Side-chain changes in a minibinder against ribosomal protein uL18

The binder covered a β-sheet face of the large ribosomal subunit protein uL18 from Helicobacter hepaticus, together with neighboring loops and part of the N-terminal helix. All structures were computed, and every effect on binding was judged from a model's assessment of the interface rather than measured.

Target sequence: MTDKVLKRKQLLKVKRKLRTRGKIFGRADKPRVSVFKSNKYFYAQAINDELGVTLASVDGKKLGLGNNKENAKQIANEFATSLKKAKITEVVFDRNGYLYHGVVAAFADTLRENGIKL

Starting binder, 80 residues: DLLREDRKFLLRTLINFLSTFGESVDEDDALDFIENLGRRYASEEAREFAKEQVREFYRRKRERGKEAAIEALVERFESL

The two are predicted to dock like this:
Amino acid sequence: MTDKVLKRKQLLKVKRKLRTRGKIFGRADKPRVSVFKSNKYFYAQAINDELGVTLASVDGKKLGLGNNKENAKQIANEFATSLKKAKITEVVFDRNGYLYHGVVAAFADTLRENGIKL
Amino acid sequence: DLLREDRKFLLRTLINFLSTFGESVDEDDALDFIENLGRRYASEEAREFAKEQVREFYRRKRERGKEAAIEALVERFESL
């Protein structure tokens, strides 16, 4: 493999990663929703990546709601209320490496039921 | 530079996470957050960098409080 071919392959890898990051970037009108599922609790925040600020959040531990599907629906209802108060109706959903099923899917599906586009 | 951009992505997200939830989550939870965050998008090297920032944050939080610990992370981010 020539040096030019190797450099092209490395460049294509970089371009693919940049495209992926471009899709996972939040703005004020379409923030990035980042979730975290600990062993006991579920957390979410909406981030404006341009300014590095959190526009809305929900803390499952403070709500007293453990990390399960039924509680994820309640947590999502609270988060949707916070999003609506911040006038956010559309988000970029960042799974953070979690599979789209179980608690994460219940959370995301409930956001959609509340009128949040993701 | 992809490594630099990975580090900025993780550290920015970490700052938001710890500013928002740092009183609710412990060090083990924050380390787990980084491991899961961007697993598909960020290199292992960038994740190890961010984990070290988590450890430093909790050490500094114990010594000087959350606000000082966040300020140090922000300074680290700005130096990237």
């Amino acid at each position: 493999m020539t040096d030019k071919v190797l450099k092209r392959k490395q460049l294509l890898k970089v371009k693919r990663k940049l495209r992926t990051r471009g899709k996972i970037f939040g703005r004020a009108d379409k923030p990035r929703v980042s979730v975290f599922k600990s062993n006991k609790y579920f957390y979410a925040q909406a981030i404006n990546d341009e300014l590095g600020v959190t526009l809305a959040s929900v803390d499952g531990k403070k709500l007293g709601l453990g990390n399960n599907k039924e509680n994820a629906k309640q947590i999502a209802n609270e988060f949707a209320t916070s999003l609506k108060k911040a006038k956010i109706t559309e988000v970029v959903f960042d799974r953070n490496g979690y599979l789209y099923h179980g608690v994460v899917a219940a959370f995301a599906d409930t956001l959609r039921e509340n009128g949040i586009k993701l | 530079d992809l490594l630099r951009e990975d580090r900025k992505f993780l550290l920015r997200t970490l700052i938001n996470f710890l500013s928002t939830f740092g009183e609710s989550v412990d060090e083990d939870d924050a380390l787990d957050f980084i491991e899961n965050l961007g697993r598909r998008y960020a290199s292992e090297e960038a994740r190890e960098f961010a984990k070290e920032q988590v450890r430093e944050f909790y050490r500094r939080k114990r010594e000087r409080g959350k606000e000082a610990a966040i300020e140090a992370l922000v300074e680290r981010f700005e130096s990237l």

In the starting model, the binder's first helix laid F21 against the sheet around target Y43, while binder F17, D29, D32 and F33 gathered around target F36. Binder Y41, on the second helix, reached the target's N-terminal helix. Each trial mutated the best binder so far, called the reference, and was compared with it.

Trial 1 introduced N16S and F17Y, and predicted binding was reduced. The shorter serine kept the hydrogen bond to the backbone of target G52 but lost the one to target T54. Tyrosine rested on target F36 as phenylalanine had, and the salt bridge from binder D6 to target R21 disappeared. The starting design remained the reference.

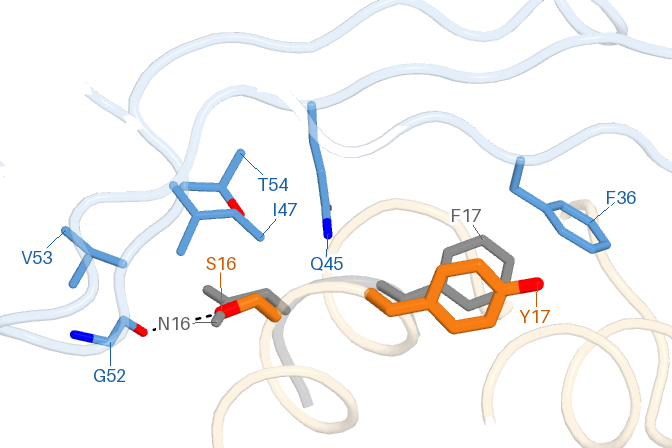
N16S and F17Y near target F36, G52 and T54, with old side chains in gray, new ones in orange and target residues in blue. Each close-up shows one of several predicted models, with close polar atoms joined by dashes; the discussion ignores those that don't recur across predictions.

In trial 2, F21I with G38H was computed to be unfavorable. Isoleucine retained target Y43 and D59 but gave up A44, Q45, S57 and V58, suggesting that a branched side chain could not cover the sheet as the ring had. The histidine found target G97 and L99, and the binder shifted.

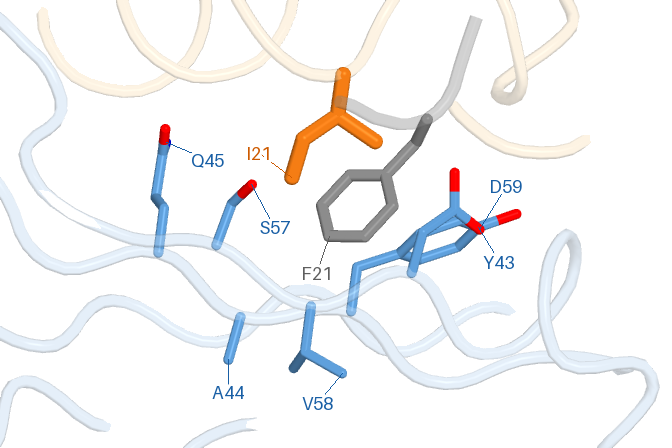
F21I beside target Y43, Q45, S57 and D59.

Trial 3 paired D29I with G38L and was expected to hurt binding. Isoleucine stayed on target F36 and added S38, whereas leucine found no lasting partner. The binder moved, separating its D6 from target R21 and its D32 from target F36, which may have outweighed the added packing.

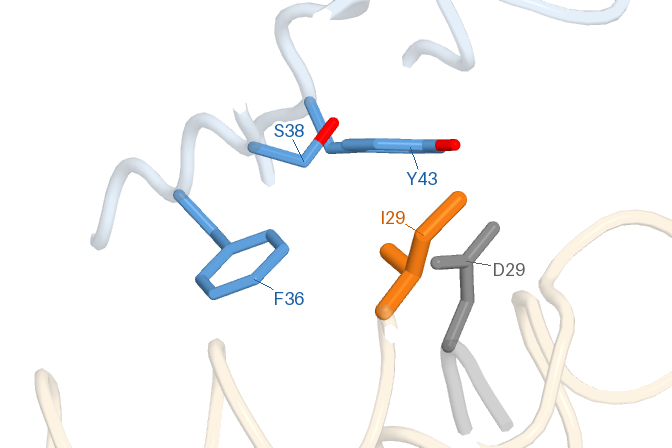
D29I near target F36, S38 and Y43.

Trial 4 made F9W and S43M, and predicted binding improved. The larger ring at binder position 9 lay against target R21 instead of R32. Methionine reached target V14 from a loop position where serine had made no stable contact, and binder Y41 gained packing against target D94. Added nonpolar contact with the target helix was a plausible cause, although neither mutation was tested alone. This variant became the reference.

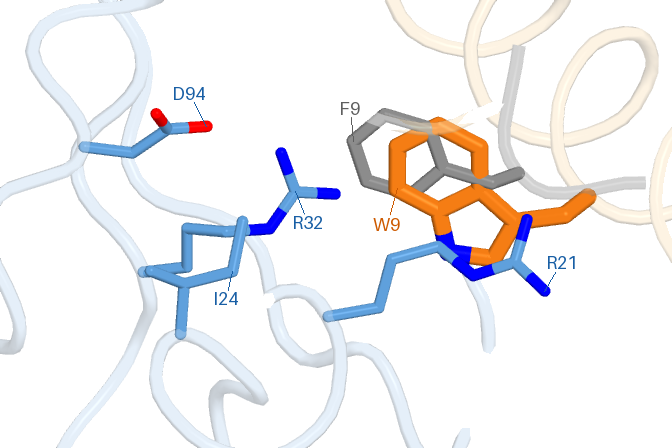
F9W among target R21, I24, R32 and D94.

F33T and N36H, in trial 5, reduced predicted binding. Histidine hydrogen-bonded to target N39 and leaned on Y98, which asparagine had only grazed. Threonine still touched target F36, but the binder shifted and its D29 left that ring. Removing an aromatic neighbor of target F36 may have cost more than the new polar contacts returned.

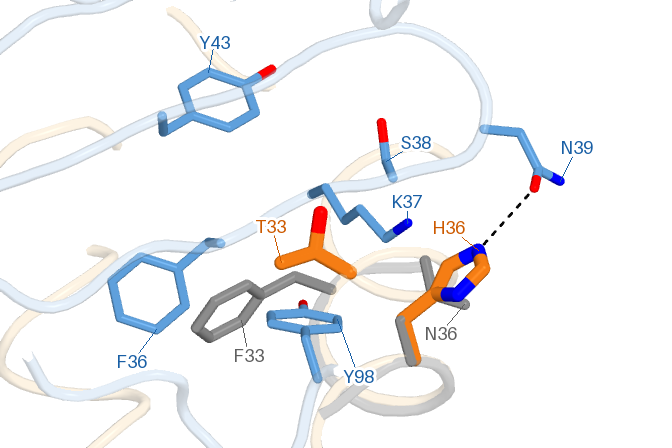
N36H and F33T near target F36, N39 and Y98, with the old binder superimposed on the new pose.

Trial 6 combined R12S, F21L, Y41L and M43R, and predicted binding fell sharply. The variant could not be placed reliably on the target, so its contacts were unknown. In the reference, binder R12 had touched target G52, binder M43 had touched target V14, and the two rings had spread over the target's sheet and helix. Replacing them together probably removed too much support.

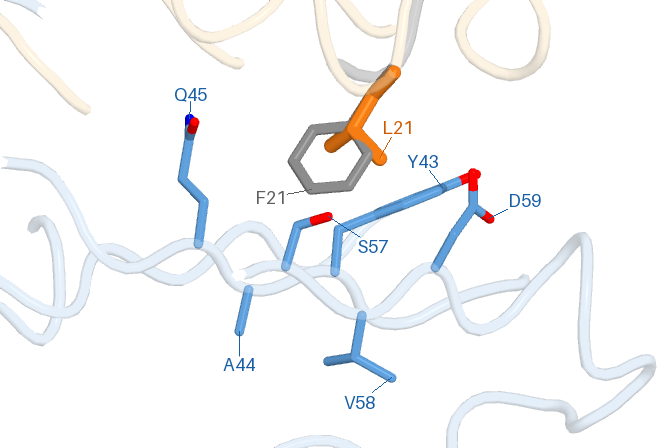
F21L near target Y43, Q45 and D59, with the variant superimposed on the earlier design's pose.

In trial 7, F17L and D29W were computed to be strongly unfavorable. Both new side chains met target F36, and tryptophan also reached target S38 and hydrogen-bonded to the backbone of K37. Farther off, binder Y41 lost its packing on target I24 and its hydrogen bond to D94. The contacts did not readily explain so large a decline.

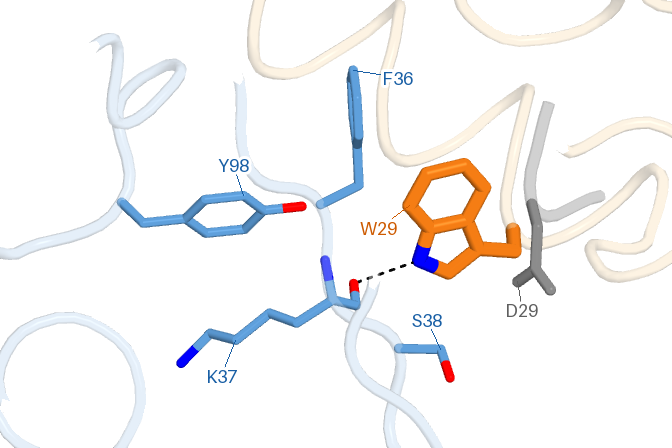
D29W beside target F36, K37 and S38.

Trial 8 tested D29V with L37E, a pair expected to hurt binding. Valine preserved the contact with target F36. Where leucine had rested on target N96, glutamate formed a salt bridge with target R32 but also came close to the acidic D94. Repulsion and the cost of stripping water from a carboxylate may have outweighed the bridge.

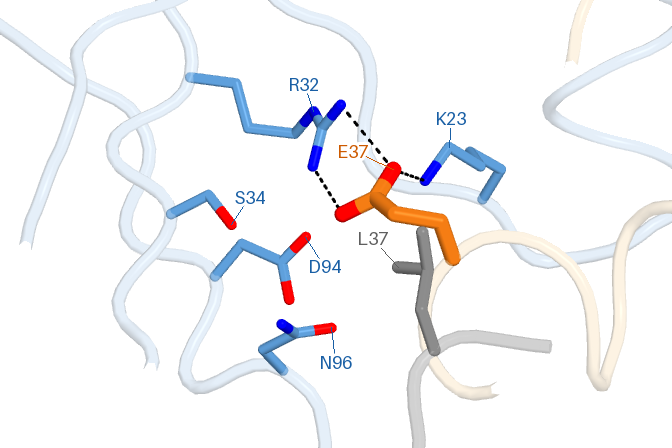
L37E near target R32, D94 and N96.

With L2Q and Y41M in trial 9, predicted binding was reduced. Tyrosine had lain against target T20, R21, I24 and D94 and hydrogen-bonded to D94; methionine, lacking both ring and hydroxyl, kept only R21. Binder position 2 exchanged target V14 for R21 as the pose changed. The narrower reach of methionine was a likely contributor.

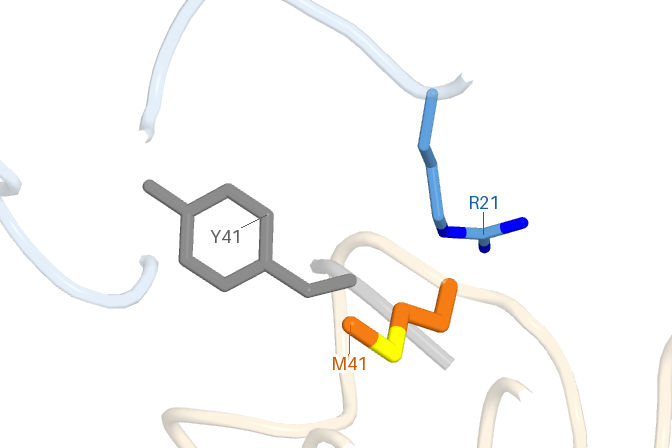
Y41M beside target R21, with the old binder superimposed on the new pose.

Trial 10 introduced F33Y and N36R, which were computed to be favorable. Tyrosine kept an aromatic ring on target F36, and the long arginine settled against target N96 and Y98, where asparagine had made only glancing contact. Fuller coverage of that loop may have helped, though binder W9 and Y41 also changed partners, both meeting target K23. Both mutations were carried into the new reference.

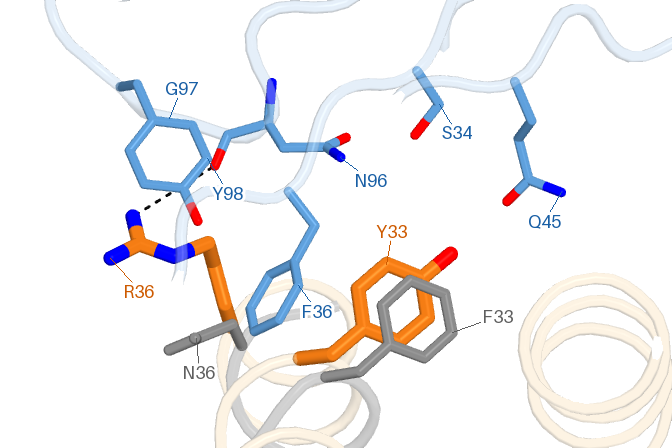
N36R and F33Y with target F36, N96 and Y98.

Trial 11 brought together D6G, R12A, Y33F and Y41L, and predicted binding was greatly reduced. Glycine, which also tends to destabilize helices, lost a salt bridge to target R19, and alanine lost contact with target E50 and G52. In a shifted pose, leucine touched target L18 instead of G22 and K23, while the restored phenylalanine stayed on target F36. No single loss could be assigned the blame.

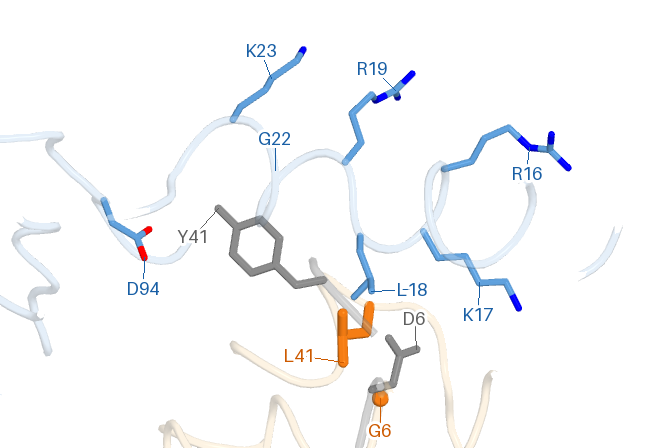
Y41L and D6G near target L18, R19, G22 and K23.

L2R, W9Y, L18V and F57Y, in trial 12, were expected to hurt binding. Binder Y9 stayed against target K23 and added a hydrogen bond to the backbone of I24. The other mutated positions had no persistent target contact before or after. The binder shifted, perhaps through altered internal packing, but the contacts gave no clear explanation.

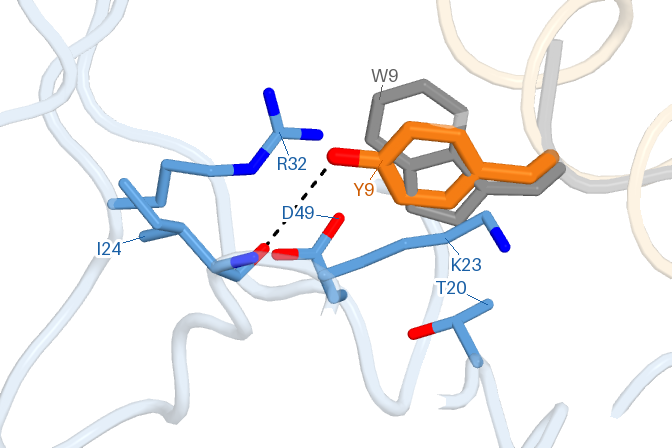
W9Y near target K23 and I24, with the old binder superimposed on the new pose.

Trial 13 made T13Q, R40E, Q53D and V74R, and predicted binding improved. Glutamine supplied a hydrogen bond to target R32 that the shorter threonine lacked in the reference. Glutamate lay against target N96 as well as G97, and its charge may have suited this generally basic target. Binder D6 gained a salt bridge to target K17, while binder positions 53 and 74 stayed off the interface. The four mutations entered the reference together, with their separate effects unresolved.

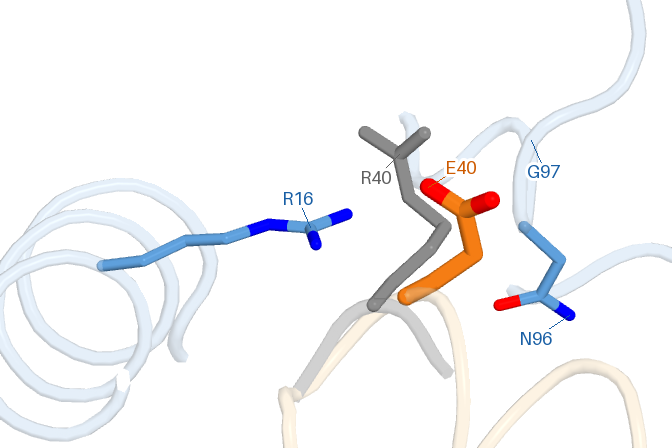
R40E beside target R16, N96 and G97.

In trial 14, S24R with R36E was computed to be highly unfavorable. Serine had fitted against target Y43 and hydrogen-bonded to D59; arginine did neither and brought positive charge near target K62. At binder position 36, glutamate lost the hydrogen bonds to target Y98 and the N96 backbone and only brushed the loop. Either change could have accounted for the decline.

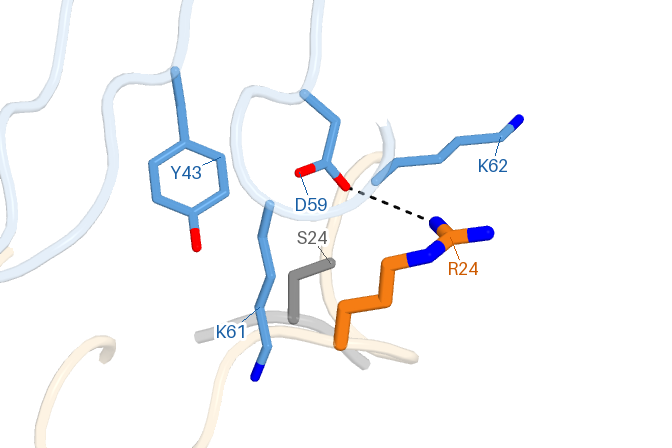
S24R among target Y43, D59, K61 and K62.

Trial 15 combined W9Y, T20H, F21V and Y41S, and predicted binding dropped steeply. Valine lost target A44, Q45 and S57, while serine lost the packing on target T20 and the hydrogen bond to D94. The binder shifted, with its Y9 on target L18 and K23 and its H20 on target T54 and S57. These gains apparently did not compensate for the rings removed at binder positions 21 and 41.

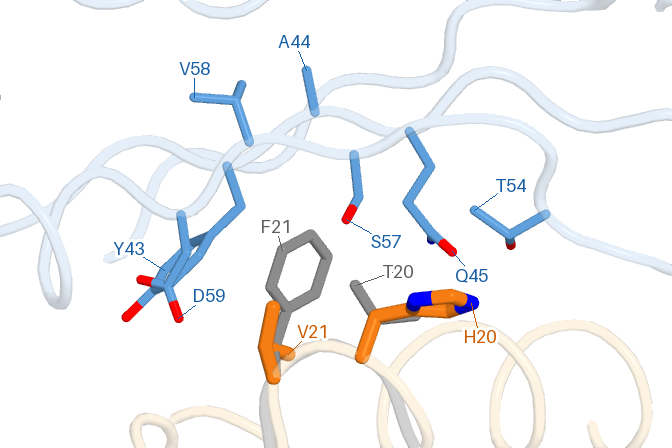
F21V and T20H near target Y43, T54, S57 and D59.

N16K and D29N, in trial 16, were expected to hurt binding considerably. Lysine lay along target I47, G52 and V53 but lacked the original hydrogen bond to the G52 backbone. Binder N29 still touched target F36. The lost bond and a more positive binder facing a basic target were possible causes, though the contact changes were small for such an effect.

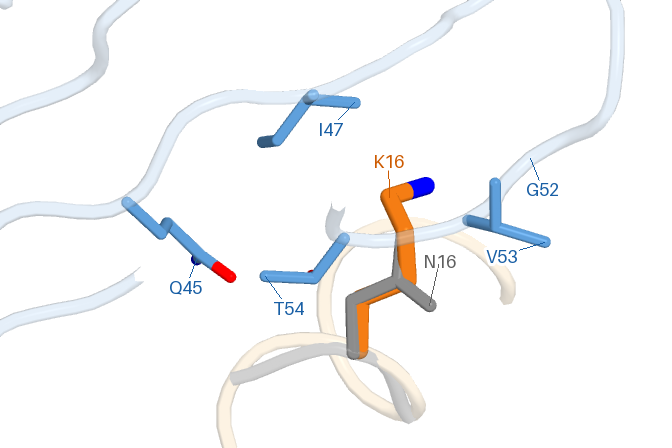
N16K beside target I47, G52 and V53.

The best design was that of trial 13, which carried F9W, T13Q, F33Y, N36R, R40E, S43M, Q53D and V74R. Its predicted binding was far better than that of the starting design, and its interface was modelled with confidence.

Final binder: DLLREDRKWLLRQLINFLSTFGESVDEDDALDYIERLGREYAMEEAREFAKEDVREFYRRKRERGKEAAIEALRERFESL

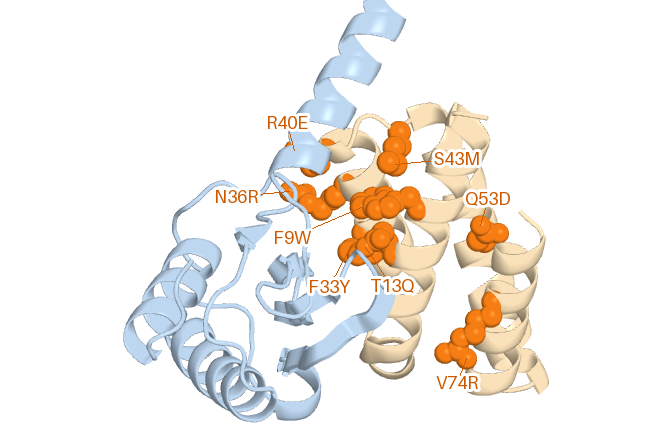
The final complex, with the target in pale blue, the binder in pale orange and side chains that differ from the start as orange spheres.

Overall, the predictions favored aromatic side chains across the interface: binder F21 on the sheet around target Y43, binder F17 and Y33 around target F36, and binder Y41 between target T20 and D94. Around these they favored hydrogen-bonding residues of suitable length, with a small S24 for target D59, N16 for the target G52 backbone, Q13 for target R32 and a long R36 for target N96 and Y98. Near the basic target helix, the preferred design had acidic D6 and E44 paired with target K17 and K13, along with bulky W9 and M43, although W9 ended with only light contact. Its E40 lay on the loop at target N96 and G97.

Because mutations always came in groups, these preferences remained inferences. The predictions argued against smaller, nonaromatic replacements for the binder's interface rings, against basic residues at its positions 16 and 24, and against acidic ones at 36 and 37. Every variant that replaced binder D29 or G38 also fared worse, and new contacts elsewhere did not rescue predicted binding in any variant lacking binder F21 or Y41.